User: What surface of the target, a BLUF domain-containing protein from Rhodospirillales, does this nanobody cover?

Target: MFTFDTTSDPFLRMSLTGTVTEDDERSYLEALKQLSERQSPFGLISIIDIESGEVTHETRRAQNMWFKENRAHLAEVCFGLVRVRPKIDPEESDEAFIRAMPFPTRRVAREEDVLPILRDWLELYDNKRGQA

Starting binder: QVQLQESGGGLVQPGGSLRLSCAASGTTIGISFMGWYRQAPGKERELVASIMKSGSTTYAESVEGRFTISRDNVKNTLYLQMNSLKPEDTAMYYCRDAIEQSWGQGTQVTVSS

The two are predicted to dock like this:
């Protein structure tokens, strides 16, 4: 199941949990389009906890193309990404992913650890723009 | 306890103007990320305008050039000046403090001939 929850705007929440279906993949790509159209600052919460199914190669390709096309815009408006991965091996490195992002990025195991990180990044983001 | 109270909505003709106010207590709007949101019937709530601690502002494309967000830090009040109003601007308008994760009750804006 995919959800895109904007009720905590500017902290936008994407979740892919349980069973991944074709409709979930379409909803995910639509959410990415909404992010690329957004002109105001935002932070991202990405939750992945899949039990069955998988993201197709076609959807992964579309995601990669979207990121490439929108890299400069996301650098301007996204103040950070916190990835929630409850089942990740804590010894597994995330460095390559973090280095690829044009904004602050961090991985956590629990969703309750997210908001303090995003609030700190929002303040840093605002300070940089206030000095410009 | 954060409290946000919107006011200034009403019925106006197309091309008219309104000024919305959001009186805040339990938070300091001058050091927060503040925004105006709106929700039209049958639609999702959308960001209209935002103002950051630094004073930097952003606007939705549909309102840019017509709406102005501002604040009075002495009165602890957020404003939305809405000019050249259109029927498409008809919605319930909400004030939000993003840091405290709080919403106001909303004020109705209706634009019709």
């Amino acid at each position: 199941m995919f959800t895109f929850d904007t009720t905590s705007d500017p902290f936008l929440r994407m979740s892919l949990t349980g069973t991944v279906t074709e409709d979930d993949e379409r909803s995910y790509l639509e959410a990415l389009k909404q992010l690329s159209e957004r002109q105001s600052p935002f932070g991202l919460i990405s939750i992945i906890d899949i039990e069955s199914g998988e993201v197709t190669h076609e959807t992964r390709r579309a995601q990669n193309m979207w990121f490439k096309e929108n890299r400069a815009h996301l650098a301007e408006v996204c103040f950070g990404l916190v990835r929630v991965r409850p089942k990740i091996d804590p010894e597994e490195s995330d460095e390559a992913f973090i280095r690829a992002m044009p904004f602050p990025t961090r991985r956590v195991a629990r969703e309750e650890d997210v908001l303090p990180i995003l609030r700190d990044w929002l303040e840093l983001y605002d300070n940089k723009r206030g000095q410009a | 306890q954060v409290q946000l109270q919107e006011s200034g909505g009403g019925l106006v003709q197309p091309g008219g103007s309104l000024r919305l106010s959001c009186a805040a207590s339990g938070t300091t709007i001058g050091i927060s990320f503040m925004g105006w949101y709106r929700q039209a019937p049958g639609k999702e709530r959308e960001l209209v305008a935002s103002i950051m601690k630094s004073g930097s502002t952003t606007y939705a494309e549909s309102v840019e050039g017509r709406f102005t967000i501002s604040r009075d830090n002495v009165k602890n009040t957020l404003y939305l000046q809405m000019n050249s109003l259109k029927p498409e601007d008809t919605a319930m308008y909400y004030c939000r403090d993003a840091i405290e994760q709080s919403w106001g009750q909303g004020t109705q804006v209706t634009v019709s001939s």

Expert: It covers the target's loops at S8 to P10 and at P41, plus a helix bearing R119, L122, Y125 and D126. The structures are computed, and every effect on binding is a prediction drawn from them, not a measurement.

User: Classify the effect of the binder substitution F33R on affinity: enhancing, neutral or detrimental?

Expert: Strongly detrimental, by prediction. F33 in CDR1 rests against the target's P10 and L122, whereas the arginine design finds no reliable pose. A charge probably suits this nonpolar patch poorly.

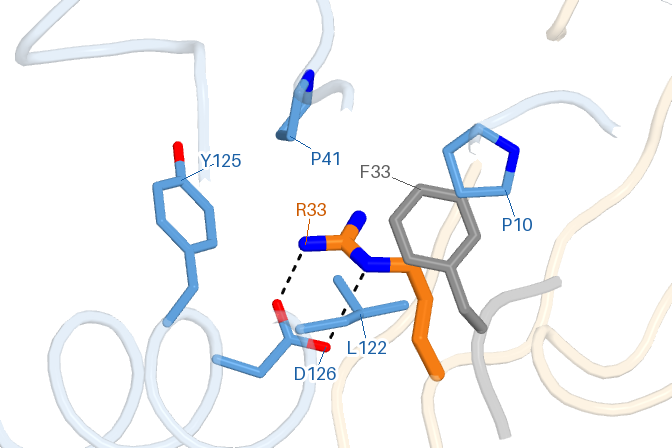
F33R, with the old side chain gray, the new one orange, and target residues including P10 and L122 blue. Here and below, any dashes link polar atoms that lie close in one sampled model; some don't hold up in repeat predictions, and the text doesn't count them.

User: How does R96D affect the thermodynamic favourability of binding?

Expert: Predicted favourability drops sharply. R96 in CDR3 touches the target's S8 and hydrogen-bonds to the backbone of D9. Aspartate leaves the pose uncertain, perhaps because it cannot donate that bond and repels D9.

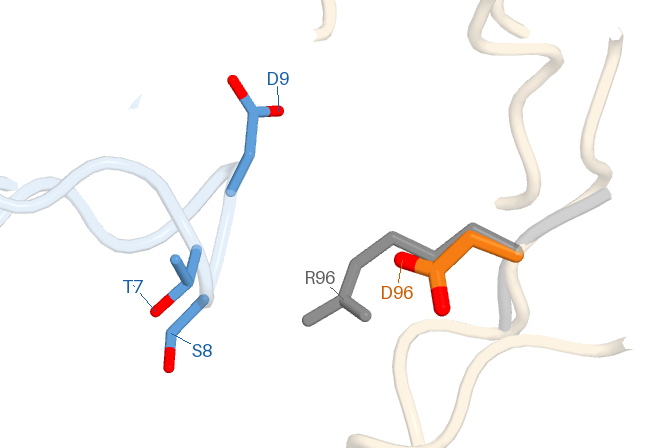
R96D overlaid on the earlier pose, with target T7, S8 and D9.

User: Say whether S50L raises binding.

Expert: It doesn't; it lowers predicted binding. S50 in CDR2 has no steady target contact, yet with leucine no dependable pose emerges. The contacts don't explain this loss.

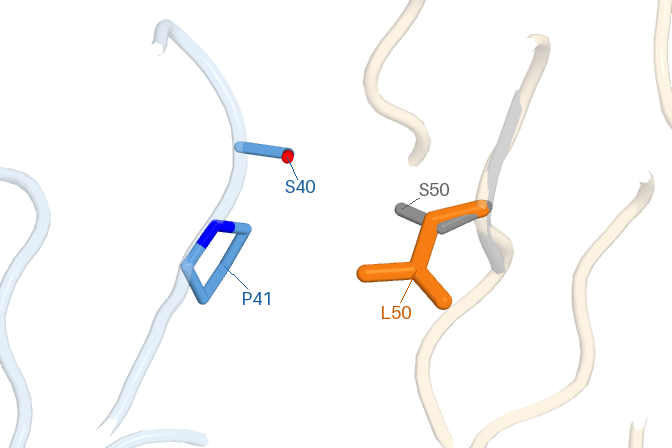
S50L overlaid on the earlier pose, with target S40 and P41.

User: Can you tell me whether A98D damages the interface?

Expert: Yes, binding is expected to suffer badly. A98 in CDR3 sits against the target's P10, and the aspartate design has no clear placement. A larger, charged group is probably hard to accommodate beside that proline and the acidic D9.

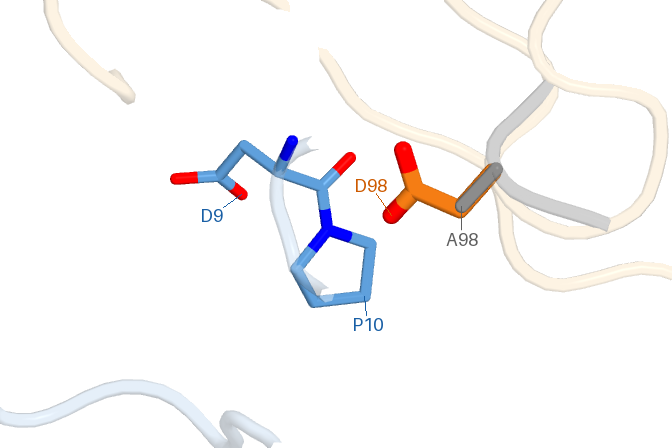
A98D overlaid on the earlier pose, with target D9 and P10.

User: Is S56E enhancing, neutral or detrimental for affinity?

Expert: Neutral, as modelled. S56 in CDR2 only grazes the target's R129. Glutamate forms a salt bridge with target K128, but the pose shifts and binder F33 leaves target L122. Gain and loss may cancel, and the starting design remains the running best.

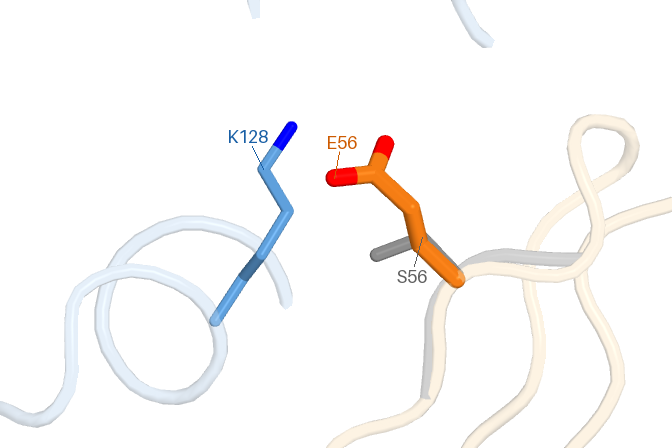
S56E and target K128, with the old binder overlaid on the new pose.

User: What does T58F do to the favourability of binding?

Expert: It goes up in the prediction. T58 in CDR2 touches the target's P41; phenylalanine keeps that contact and also reaches S40 and R129. The broad ring plausibly covers more of this surface. T58F is carried into the running best.

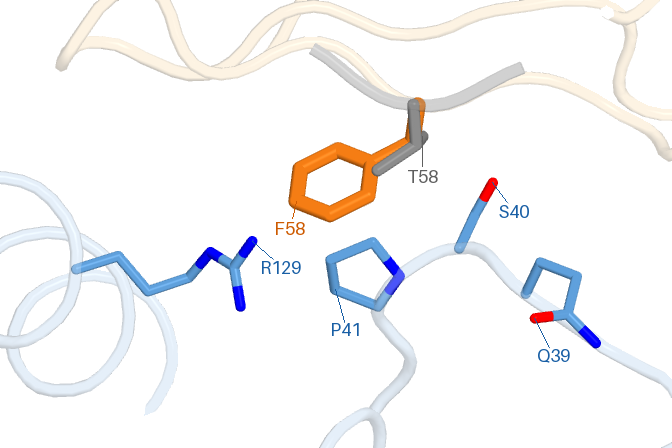
T58F with target Q39, S40, P41 and R129.

User: Does S54Y raise binding?

Expert: It doesn't; computed binding falls. S54 in CDR2 hydrogen-bonds to the target's D126 through its backbone and side chain. Tyrosine instead meets target P102 in a different pose, suggesting that the ring fits the original site poorly.

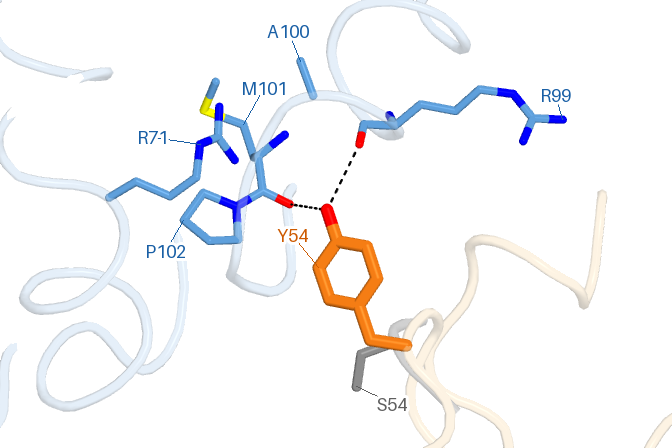
S54Y and target residues including M101 and P102, with the old binder overlaid on the new pose.

User: Would F33T damage the interface?

Expert: Yes, predicted binding suffers greatly. Phenylalanine covers the target's P10 and L122, while threonine yields no convincing pose. It is probably too short to span them.

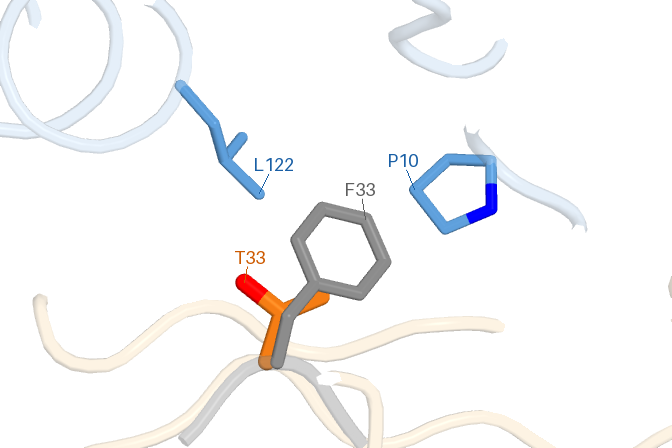
F33T overlaid on the earlier pose, with target P10 and L122.

User: Classify the effect of Q101R on affinity.

Expert: Detrimental, by prediction. In the running best, Q101 in CDR3 just brushes the target's S8, F11, L115 and R119. Arginine contacts target P116 and forms a salt bridge with D120, but in another pose, which apparently serves less well.

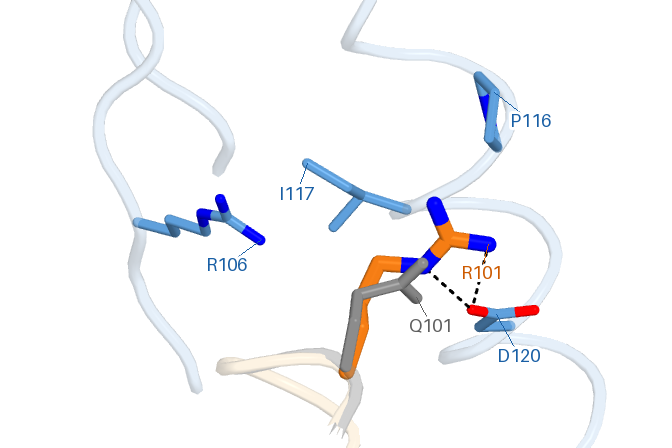
Q101R and target residues including P116 and D120, with the old binder overlaid on the new pose.

User: How does the favourability of binding respond to F33Y?

Expert: It is predicted to rise. Tyrosine keeps the ring against the target's P10 and L122. Elsewhere, binder Y37 loses a hydrogen bond to the backbone of target D9, and binder F58 leaves target S40, so the contacts don't account for the gain. F33Y joins T58F in the running best.

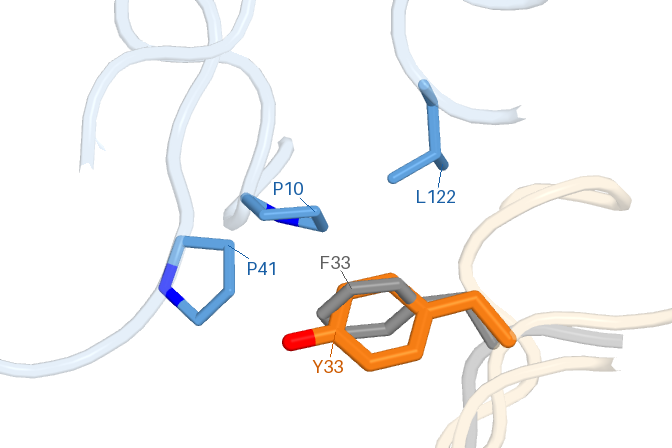
F33Y with target P10, P41 and L122.

User: Say whether F58M raises binding.

Expert: It doesn't; modelled binding falls steeply. The ring lies against the target's P41 and R129, whereas methionine meets N127, K128 and Q131 in a different pose. A flexible chain seems a poor replacement for a flat aromatic face.

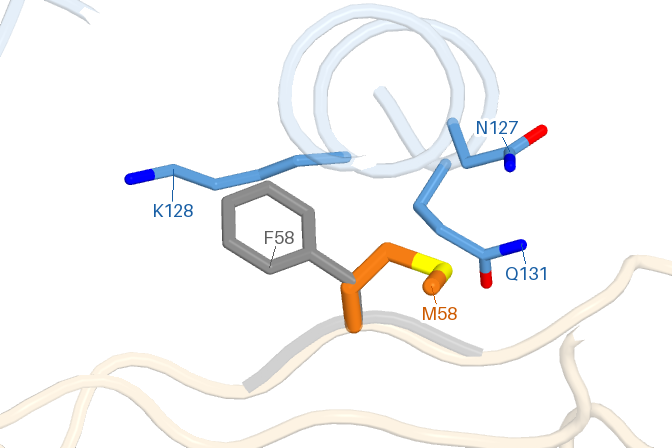
F58M and target N127, K128 and Q131, with the old binder overlaid on the new pose.

User: Can you tell me whether I99T harms the interface?

Expert: Yes, binding is expected to suffer severely. I99 in CDR3 leans on the target's R119 and hydrogen-bonds to it through the binder backbone. Threonine gives no reliable pose despite offering the same backbone, so the larger nonpolar side chain probably matters.

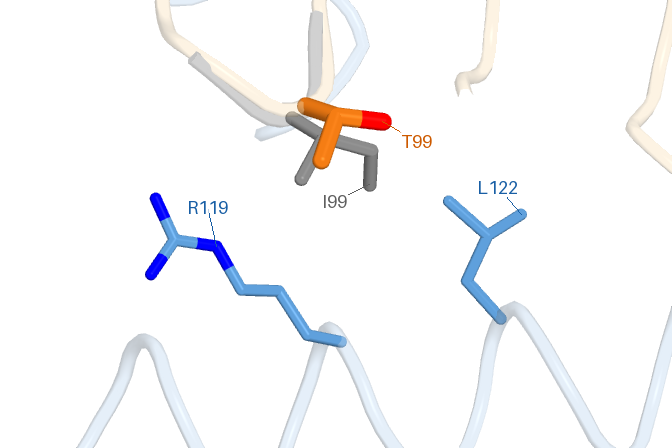
I99T overlaid on the earlier pose, with target R119 and L122.

User: Is S54T enhancing, neutral or detrimental?

Expert: Detrimental to predicted affinity. Threonine retains serine's hydrogen bonds to the target's D126 and adds packing against it. The extra methyl may be awkward here, though the contacts show no clear cause.

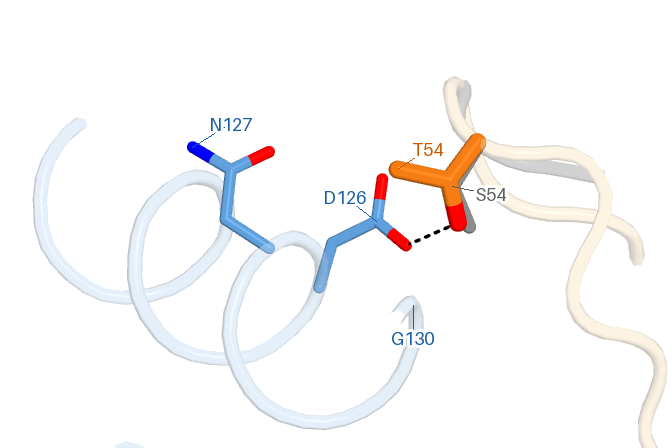
S54T with target D126, N127 and G130.

User: How does M52F affect the favourability of binding?

Expert: Computed favourability goes up. M52 in CDR2 touches the target's P41, Y125 and D126; phenylalanine adds L122 and R129, probably filling the space along the helix better.

Binder S56 and the T57 backbone gain hydrogen bonds to target R129, while binder F58 trades that residue for target Q39. The binder's K53 backbone loses its bond to target D126. The running best now carries F33Y, M52F and T58F.

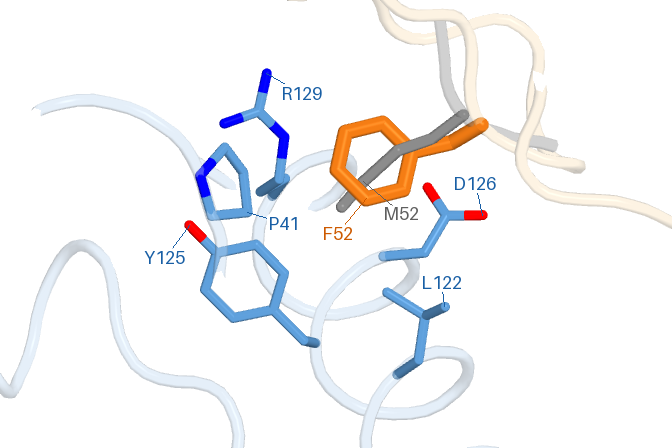
M52F with target P41, L122, Y125, D126 and R129.

User: Does S54F raise binding?

Expert: It doesn't; predicted binding is far weaker. Phenylalanine contacts the target's E123, D126 and N127 and keeps the backbone bond to D126, but gives up the side-chain bond.

Binder K53 regains its bond to target D126, and binder Q101 packs against target S8. However, binder S56, R96 and W103 lose hydrogen bonds to target R129, S8 and T7, respectively. Since tyrosine and threonine also fare worse, serine's small size and hydroxyl probably both matter.

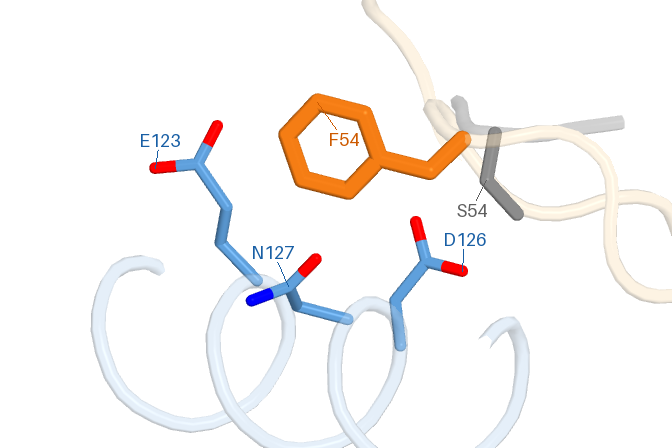
S54F with target E123, D126 and N127.

User: Would the reversal Y33F damage the interface?

Expert: Yes, modelled binding suffers. The pose shifts, taking the ring from the target's P10 and L122 to P104 and L124. Binder S56 and W103 lose their hydrogen bonds to target R129 and T7. The hydroxyl may help settle the pose, though it has no evident partner.

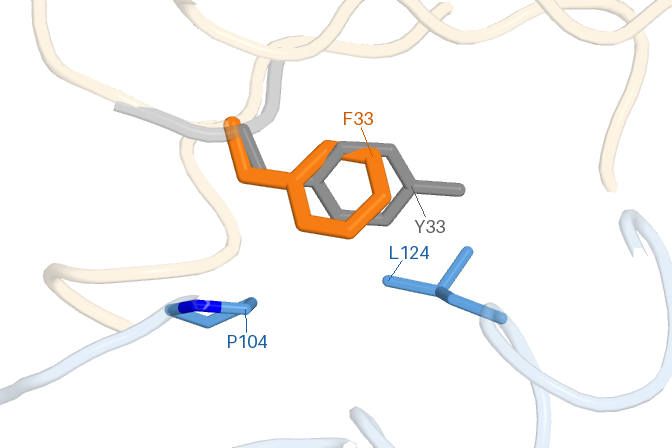
Y33F and target P104 and L124, with the old binder overlaid on the new pose.

User: Classify the effect of Q101M on affinity.

Expert: Neutral, by prediction. Glutamine here hydrogen-bonds to the target's S8, while methionine nestles against S8, F11 and L115. Nonpolar contact seems to offset the lost bond, and the running best keeps Q101.

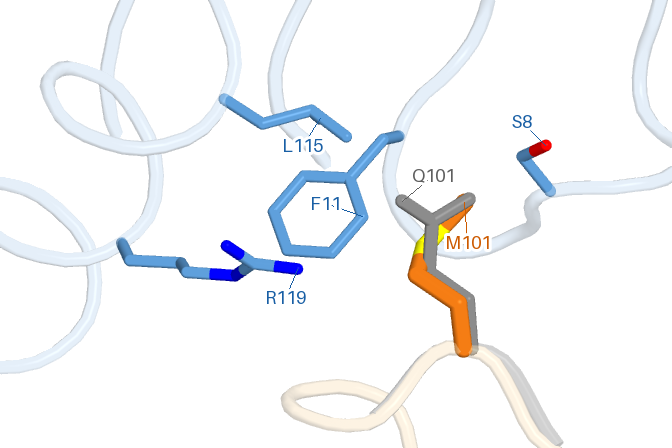
Q101M with target S8, F11, L115 and R119.

User: What happens to the favourability of binding with F52Y?

Expert: It is predicted to fall sharply. Tyrosine retains the target's L122, Y125, D126 and R129 but loses P41, and binder S56 loses its bond to target R129. The hydroxyl may be hard to bury where methionine and phenylalanine fit.

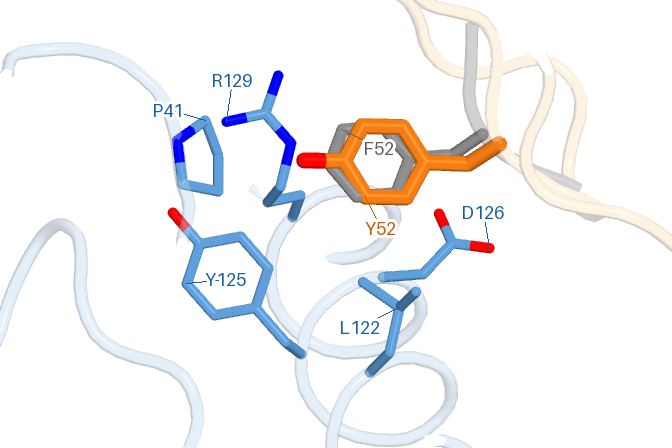
F52Y with target P41, L122, Y125, D126 and R129.

User: Which design is best overall?

Expert: The one combining F33Y, M52F and T58F. It is predicted to bind far better than the starting design, with a confidently modelled interface.

Final binder: QVQLQESGGGLVQPGGSLRLSCAASGTTIGISYMGWYRQAPGKERELVASIFKSGSTFYAESVEGRFTISRDNVKNTLYLQMNSLKPEDTAMYYCRDAIEQSWGQGTQVTVSS

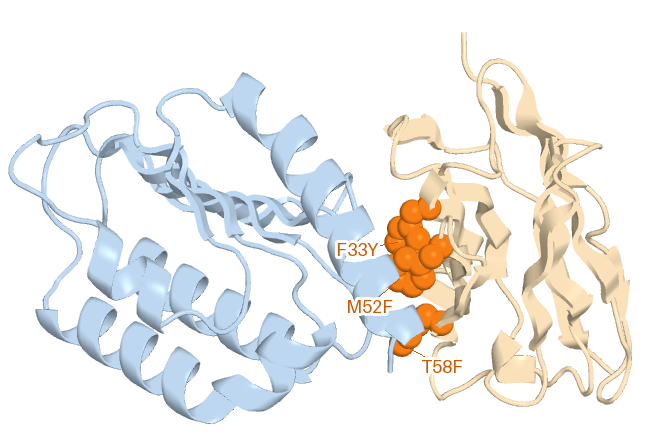
The whole final complex, with the target pale blue, the binder pale orange and side chains that differ from the start as orange spheres.

User: What does this target want from a binder?

Expert: The predictions favour particular aromatic side chains on the binder: tyrosine at 33 over the target's P10 and L122, phenylalanine at 52 between P41 and the helix, and phenylalanine at 58 along Q39 to P41. The rings are not interchangeable, since a hydroxyl helps at 33 and hurts at 52.

Around them, the predictions favour keeping binder S54 for hydrogen bonds to target D126, R96 for the target backbone at S8 and D9, a small A98 against P10, and a nonpolar I99 against R119. Binder position 56 tolerates glutamate, and 101 tolerates methionine.

They argue against arginine or threonine at 33, leucine at 50, added bulk at 54, methionine at 58, aspartate at 96 or 98, threonine at 99 and arginine at 101. New contacts that come with a displaced pose bring no predicted gain here.